The target is a plasmid stabilization system protein from Rhodospirillales.

Target sequence: MTSPRLARMSPAAQTWYLAEIAYISERNPDAAAKISKMIRAARQTLADYPNIGPQGRAPGTRRMVIGPYVLTVRLRRGESEIIHIRHGRQADRSKD

Starting minibinder sequence: MEKEEIRKKLEEVLKQLESGDKNAAKNFMKLPKEIRKIAFRALVKVLKKAGDKDQAEELESVAEKPSEGKMKKLAKALKIMLKKAIEVLKQ

Predicted structure:
Amino acid sequence: MTSPRLARMSPAAQTWYLAEIAYISERNPDAAAKISKMIRAARQTLADYPNIGPQGRAPGTRRMVIGPYVLTVRLRRGESEIIHIRHGRQADRSKD
Amino acid sequence: MEKEEIRKKLEEVLKQLESGDKNAAKNFMKLPKEIRKIAFRALVKVLKKAGDKDQAEELESVAEKPSEGKMKKLAKALKIMLKKAIEVLKQ
Repeated sequence: MTSPRLARMSPAAQTWYLAEIAYISERNPDAAAKISKMIRAARQTLADYPNIGPQGRAPGTRRMVIGPYVLTVRLRRGESEIIHIRHGRQADRSKD
Repeated sequence: MEKEEIRKKLEEVLKQLESGDKNAAKNFMKLPKEIRKIAFRALVKVLKKAGDKDQAEELESVAEKPSEGKMKKLAKALKIMLKKAIEVLKQ
């Protein structure tokens, strides 16, 4: 099991993440791996610095911009959890 | 089992997922373990290459011991993984 030094992903965020990595890897596995590394690094940062980033839209949440993605993070009992992931507006793609 | 037979079985589940068939998750779970592993293989490889060990291990665990709840939650990712696995099997 991964150490507590990685922020958790909610089931919805995890599903979105896995679908995105799978989608990208269809065309470019190396790009998918780089994105996976980038998100993992963000999870490590959030574990170490749970209050990083500007306040999110909803109370009790924060935003973290990672490449073309925006992570919504909730703090609970001193631990960050990624509860939502989306593309940023400039990086939005057509619906698949 | 032959590649063609494996591909056909995966295509049946993909069709069910795309049509919103409520039994798609159960039908995926009924597939032999080896076939379930093929469906996840490409994504697991990418995650391992990236060092995302916790997510790779979780997918491997789902292939070994799936649950209906987990499969339903992963349905979007499963559709994409099946499309890739089917493409690989055509080669």

All structures and binding effects described here are computed, and would need confirming by experiment.

The first mutant, Lys84Tyr, replaces a helix 6 lysine that only grazes target Glu26. The edit is a predicted loss for binding. The tyrosine rests against Glu26, but binder Asp52 loses its hydrogen bond to target Ser36, which may outweigh the new contact. The starting design remains the parent sequence.

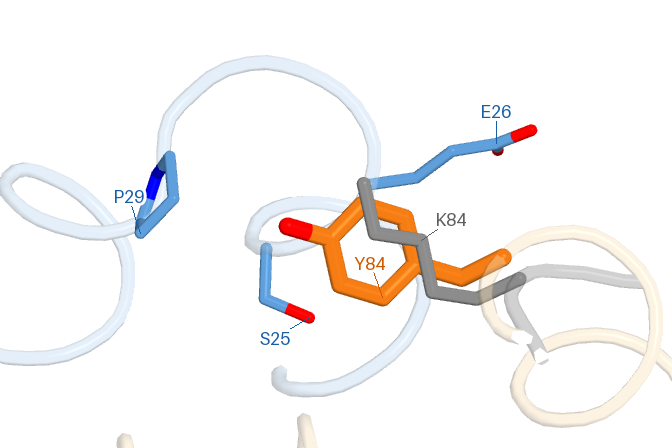
Lys84Tyr, with the old side chain gray, the new one orange, and target Ser25, Glu26 and Pro29 blue. Each close-up shows one of several predicted models, with close polar atoms joined by dashes; the text follows the consensus of the predictions, so the two can differ.

Ala50Tyr/Asp52Gln/Lys73Thr changes an alanine against target Ala33, a loop aspartate bonded to target Tyr17, Ser36 and Arg40, and a lysine whose backbone bonds to target Thr15. With these edits, modelled binding appears diminished. The binder shifts, Tyr50 reaches toward target Glu26, and Gln52 keeps the Ser36 bond but lacks the Arg40 salt bridge. Lost charge or added bulk could be responsible.

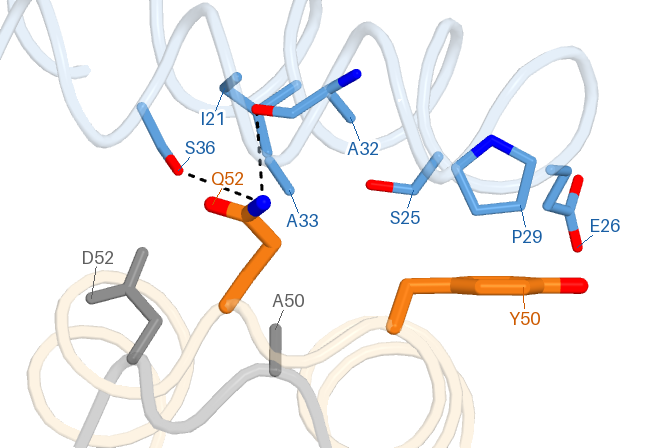
Asp52Gln and Ala50Tyr near target Glu26, Ala33 and Ser36, with the old binder overlaid on the new pose.

Glu58Gln/Leu74Ile/Ile80Asp alters a hydrogen-bond partner of target Gln14, a leucine brushing target Thr15 and Leu18, and an isoleucine covering target Ala19, Ala22 and Tyr23. Predicted binding trails far behind that of the parent sequence. No reliable complex emerges; placing a carboxylate on that nonpolar patch is a plausible cause.

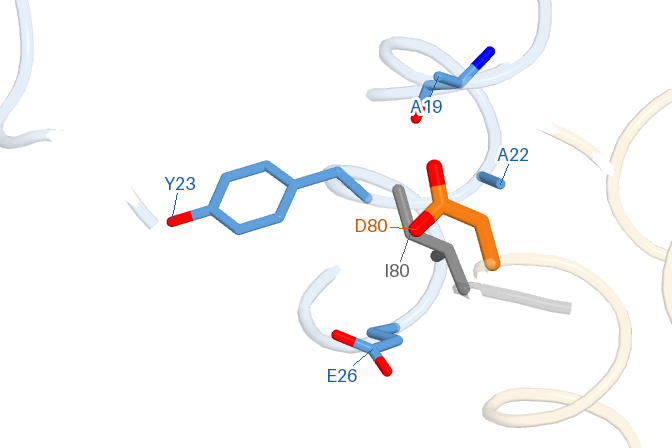
Ile80Asp overlaid on the earlier pose, beside target Ala19, Ala22 and Tyr23.

Ile80Lys changes that same isoleucine alone. Following this edit, the complex is predicted to be less stable. Lysine still meets target Ala22 and Tyr23 but loses Ala19, suggesting that a branched hydrocarbon fits this patch better than a flexible, charged chain.

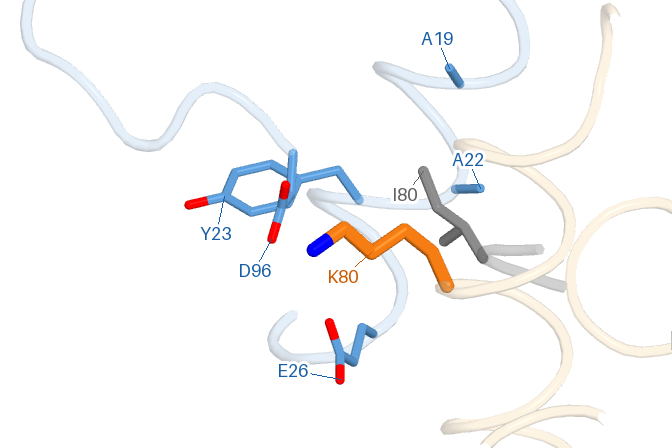
Ile80Lys with target Ala19, Ala22, Tyr23 and Glu26.

Leu43Asp/Leu47Val/Ile80Lys combines that lysine with edits in helix 3, where Leu43 lies against target Leu18, Ile21 and Ala22, and Leu47 against target Tyr17. Computed engagement of the target wanes sharply. The binder has no dependable placement, perhaps because Asp43 brings a charge into a hydrophobic contact, though its share cannot be separated.

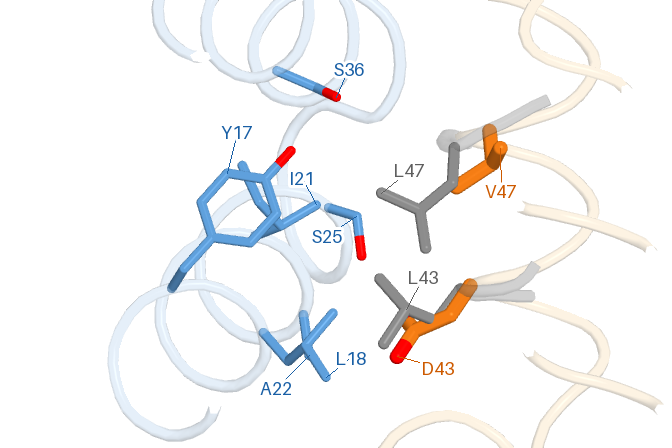
Leu43Asp and Leu47Val overlaid on the earlier pose, near target Tyr17, Leu18, Ile21 and Ala22.

Leu59Tyr replaces a helix 4 leucine that touches target Leu18. It is a large predicted loss for binding. The complex cannot be modelled with confidence, and one possibility is that the site has no room for a rigid ring tipped with a hydroxyl.

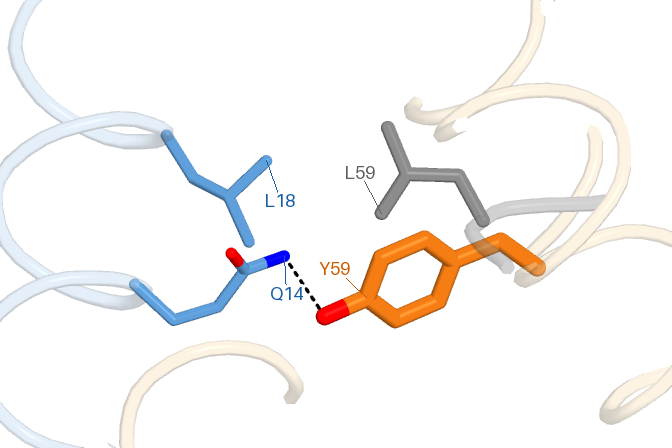
Leu59Tyr beside target Gln14 and Leu18.

Gly51Tyr adds a side chain to a loop residue whose backbone hydrogen-bonds to target Arg40. In its presence, predicted binding appears greatly diminished. No trustworthy arrangement is found. Glycine allows backbone angles that other residues resist, so the loop may need it to turn.

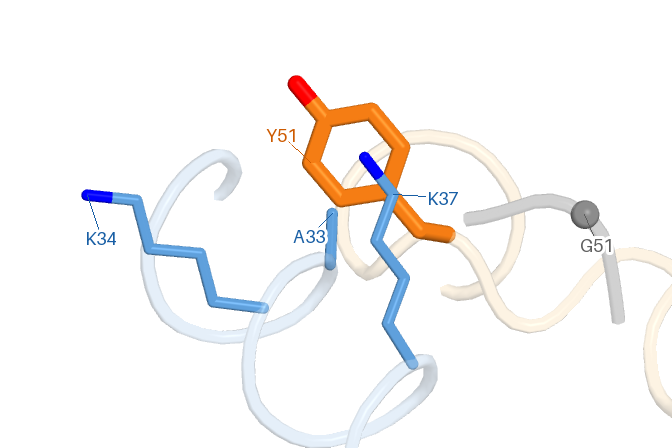
Gly51Tyr overlaid on the earlier pose, near target Ala33, Lys34 and Lys37.

Val46Leu/Lys49Asn/Lys84Arg changes a valine against target Pro29, Ala32 and Ala33, a lysine paired with target Asp30, and the lysine near target Glu26. Predicted binding resembles that of the parent sequence, which is retained. Leu46 meets target Ser25, Pro29 and Ala32, while Asn49 and Arg84 make no lasting contact. The Asp30 salt bridge may be dispensable, or its loss may be offset.

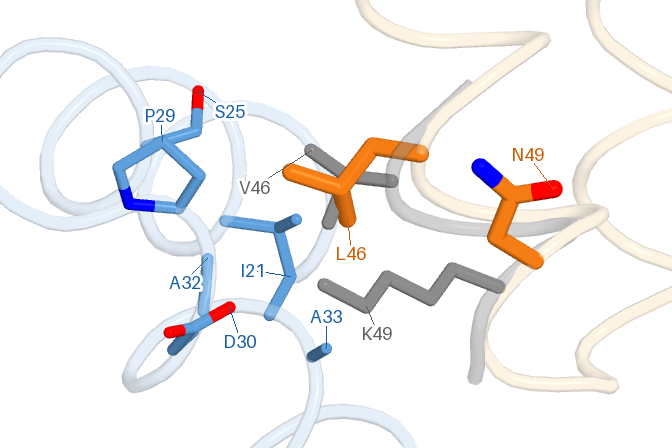
Val46Leu and Lys49Asn with target Ser25, Pro29, Asp30 and Ala32.

Ala42Pro/Lys53Glu/Glu58Phe replaces an alanine with no lasting target contact, a lysine skimming target Arg40, and the glutamate bonded to target Gln14. Following these edits, the modelled complex is far more stable, and this mutant becomes the parent sequence. Phe58 lies against target Gln14 and Leu18, whereas Pro42 and Glu53 gain no contacts. Covering Leu18 with a ring may help, as may a negative charge near Arg40, but the edits act together here.

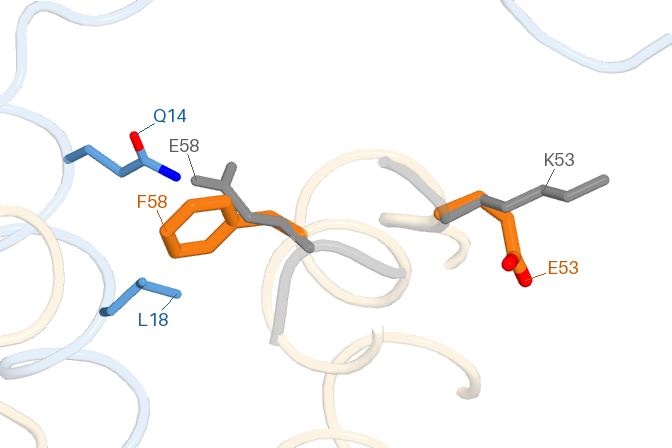
Glu58Phe and Lys53Glu, shown with target Gln14 and Leu18.

Val46Tyr/Asp52His/Gln55Leu alters the valine now against target Ser25, Ala32 and Ala33, the loop aspartate, and a glutamine that touches target Met9 and Tyr17 and bonds to target Gln14. Predicted engagement falls steeply. Tyr46 and His52 form new hydrogen bonds to the target's backbone, but the Asp52 and Lys49 salt bridges and the glutamine's bond disappear. The new interactions apparently cannot replace the old.

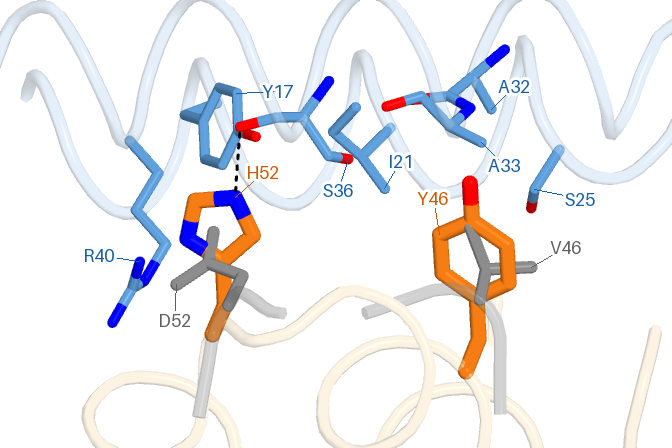
Val46Tyr and Asp52His among target Tyr17, Ala32, Ser36 and Arg40.

Lys84Tyr returns on the current parent sequence, where the lysine has no stable target contact. The edit is a predicted gain for binding and is carried forward. Tyr84 lies against target Ser25 and Glu26, and this time binder Asp52 keeps its bond to target Ser36. That difference may explain why the same edit fares differently in another background.

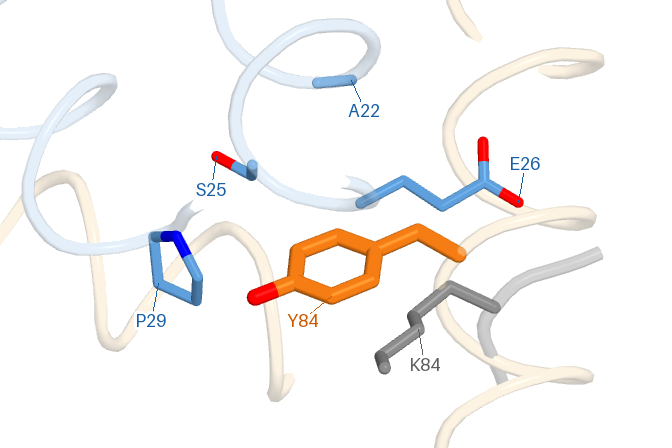
Lys84Tyr with target Ala22, Ser25, Glu26 and Pro29.

Val46Tyr/Ala50Phe/Asp52Glu enlarges two small residues facing the target helix around Ala33, and lengthens the aspartate bonded to target Tyr17 and Ser36. With these edits, computed binding appears much weaker. No credible complex results, possibly because the two rings crowd closely apposed helices.

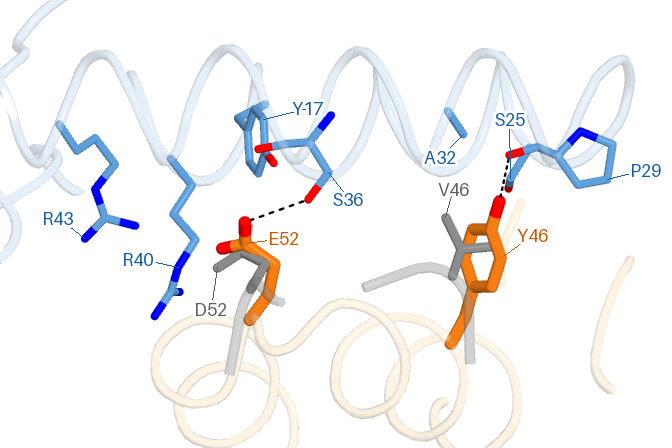
Val46Tyr and Asp52Glu with target Tyr17, Pro29, Ala32, Ser36 and Arg40.

Pro42Ala/Phe58Glu/Tyr84Lys restores the starting sequence, removing the proline and the rings against target Leu18, Ser25 and Glu26. Predicted binding falls far short of that of the parent sequence. Glu58 regains its bond to target Gln14 and Lys84 scarcely reaches Glu26, consistent with the aromatic packing being worth more than these polar contacts.

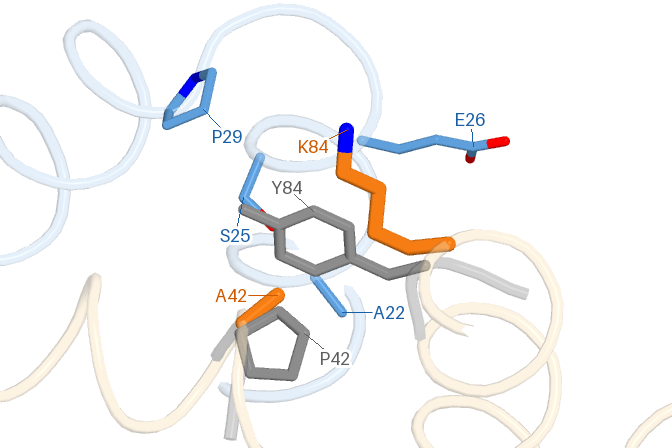
Tyr84Lys and Pro42Ala, shown with target Ser25, Glu26 and Pro29.

Ala50Tyr/Ala75Leu/Ile80Val changes an alanine against target Ala33, Ser36 and Lys37, a loop alanine grazing target Thr15, and the isoleucine over target Ala19, Ala22 and Tyr23. Afterwards, the complex is expected to be less stable. Val80 keeps those partners and the Leu75 backbone bonds to Thr15, but Tyr50 retains only Ala33. Position 50 may simply suit a small residue.

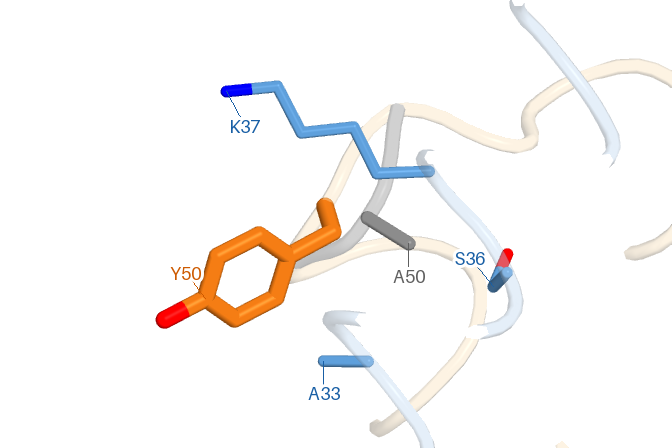
Ala50Tyr beside target Ala33, Ser36 and Lys37.

Glu53Lys/Ala77Leu/Tyr84Lys replaces the glutamate near target Arg40, an alanine against target Leu18 and Ala19, and the tyrosine on target Ser25 and Glu26. Modelled engagement wanes. Leu77 keeps the same partners and Lys84 pairs with Glu26, but binder Val46 slips off target Pro29, Ala32 and Ala33. Losing the tyrosine probably contributes, so leucine's own effect is unclear.

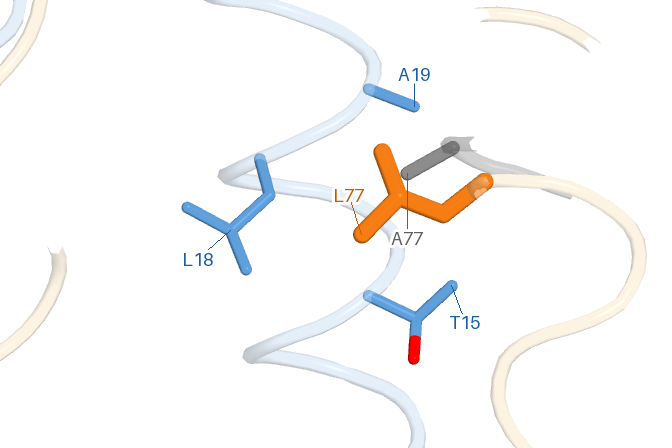
Ala77Leu with target Thr15, Leu18 and Ala19.

Asp52Leu replaces only the loop aspartate that hydrogen-bonds to target Tyr17 and Ser36. It is a large predicted loss for binding. Leucine touches both residues and target Arg40, but its side chain cannot accept hydrogen bonds, suggesting that this site needs polar chemistry as well as shape.

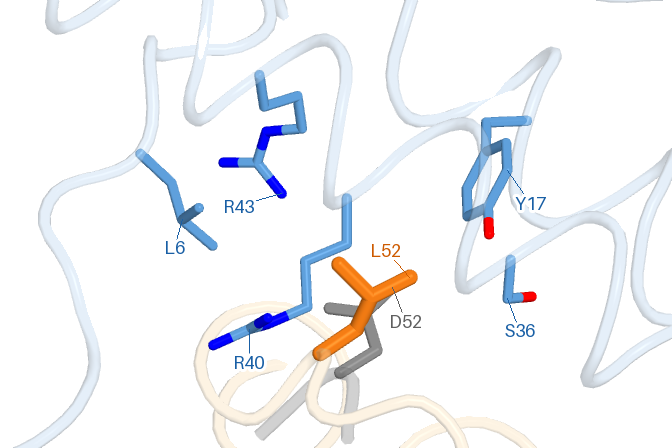
Asp52Leu among target Tyr17, Ser36, Arg40 and Arg43.

The best design carries Ala42Pro/Lys53Glu/Glu58Phe/Lys84Tyr and is predicted to bind far better than the starting design.

Final sequence: MEKEEIRKKLEEVLKQLESGDKNAAKNFMKLPKEIRKIAFRPLVKVLKKAGDEDQAEFLESVAEKPSEGKMKKLAKALKIMLKYAIEVLKQ

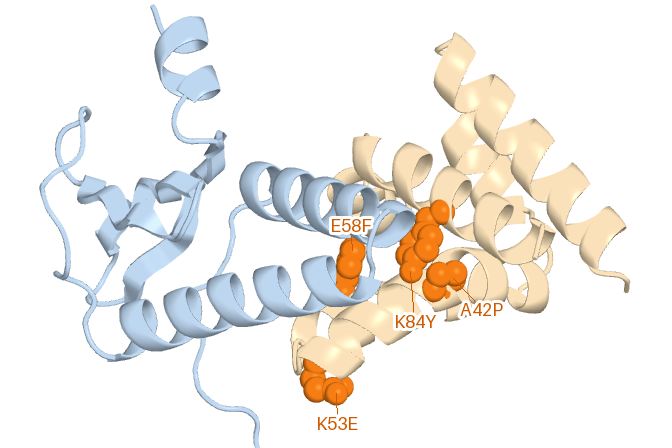
The final complex, with the target pale blue, the binder pale orange, and side chains that differ from the start as orange spheres.

The predictions favor a binder that covers the target's Leu18, Ala19, Ile21, Ala22 and Tyr23 with nonpolar side chains, here Leu43, Phe58, Ala77 and Ile80. Phe58 is supported only as part of a set with Pro42 and Glu53, and Tyr84 helps once that set is present. They also favor a polar anchor: binder Gly51 and Asp52 facing target Tyr17, Ser36 and Arg40, with the unedited Asp54 pairing with target Arg40 and Arg43.

On the binder, the predictions argue against tyrosine at 51 or 59, lysine at 80, and replacing Asp52. Less directly, since the evidence comes from combined edits, they favor an aliphatic residue at 46 and a small one at 50, and discourage rings at either position or aspartate at 43 or 80.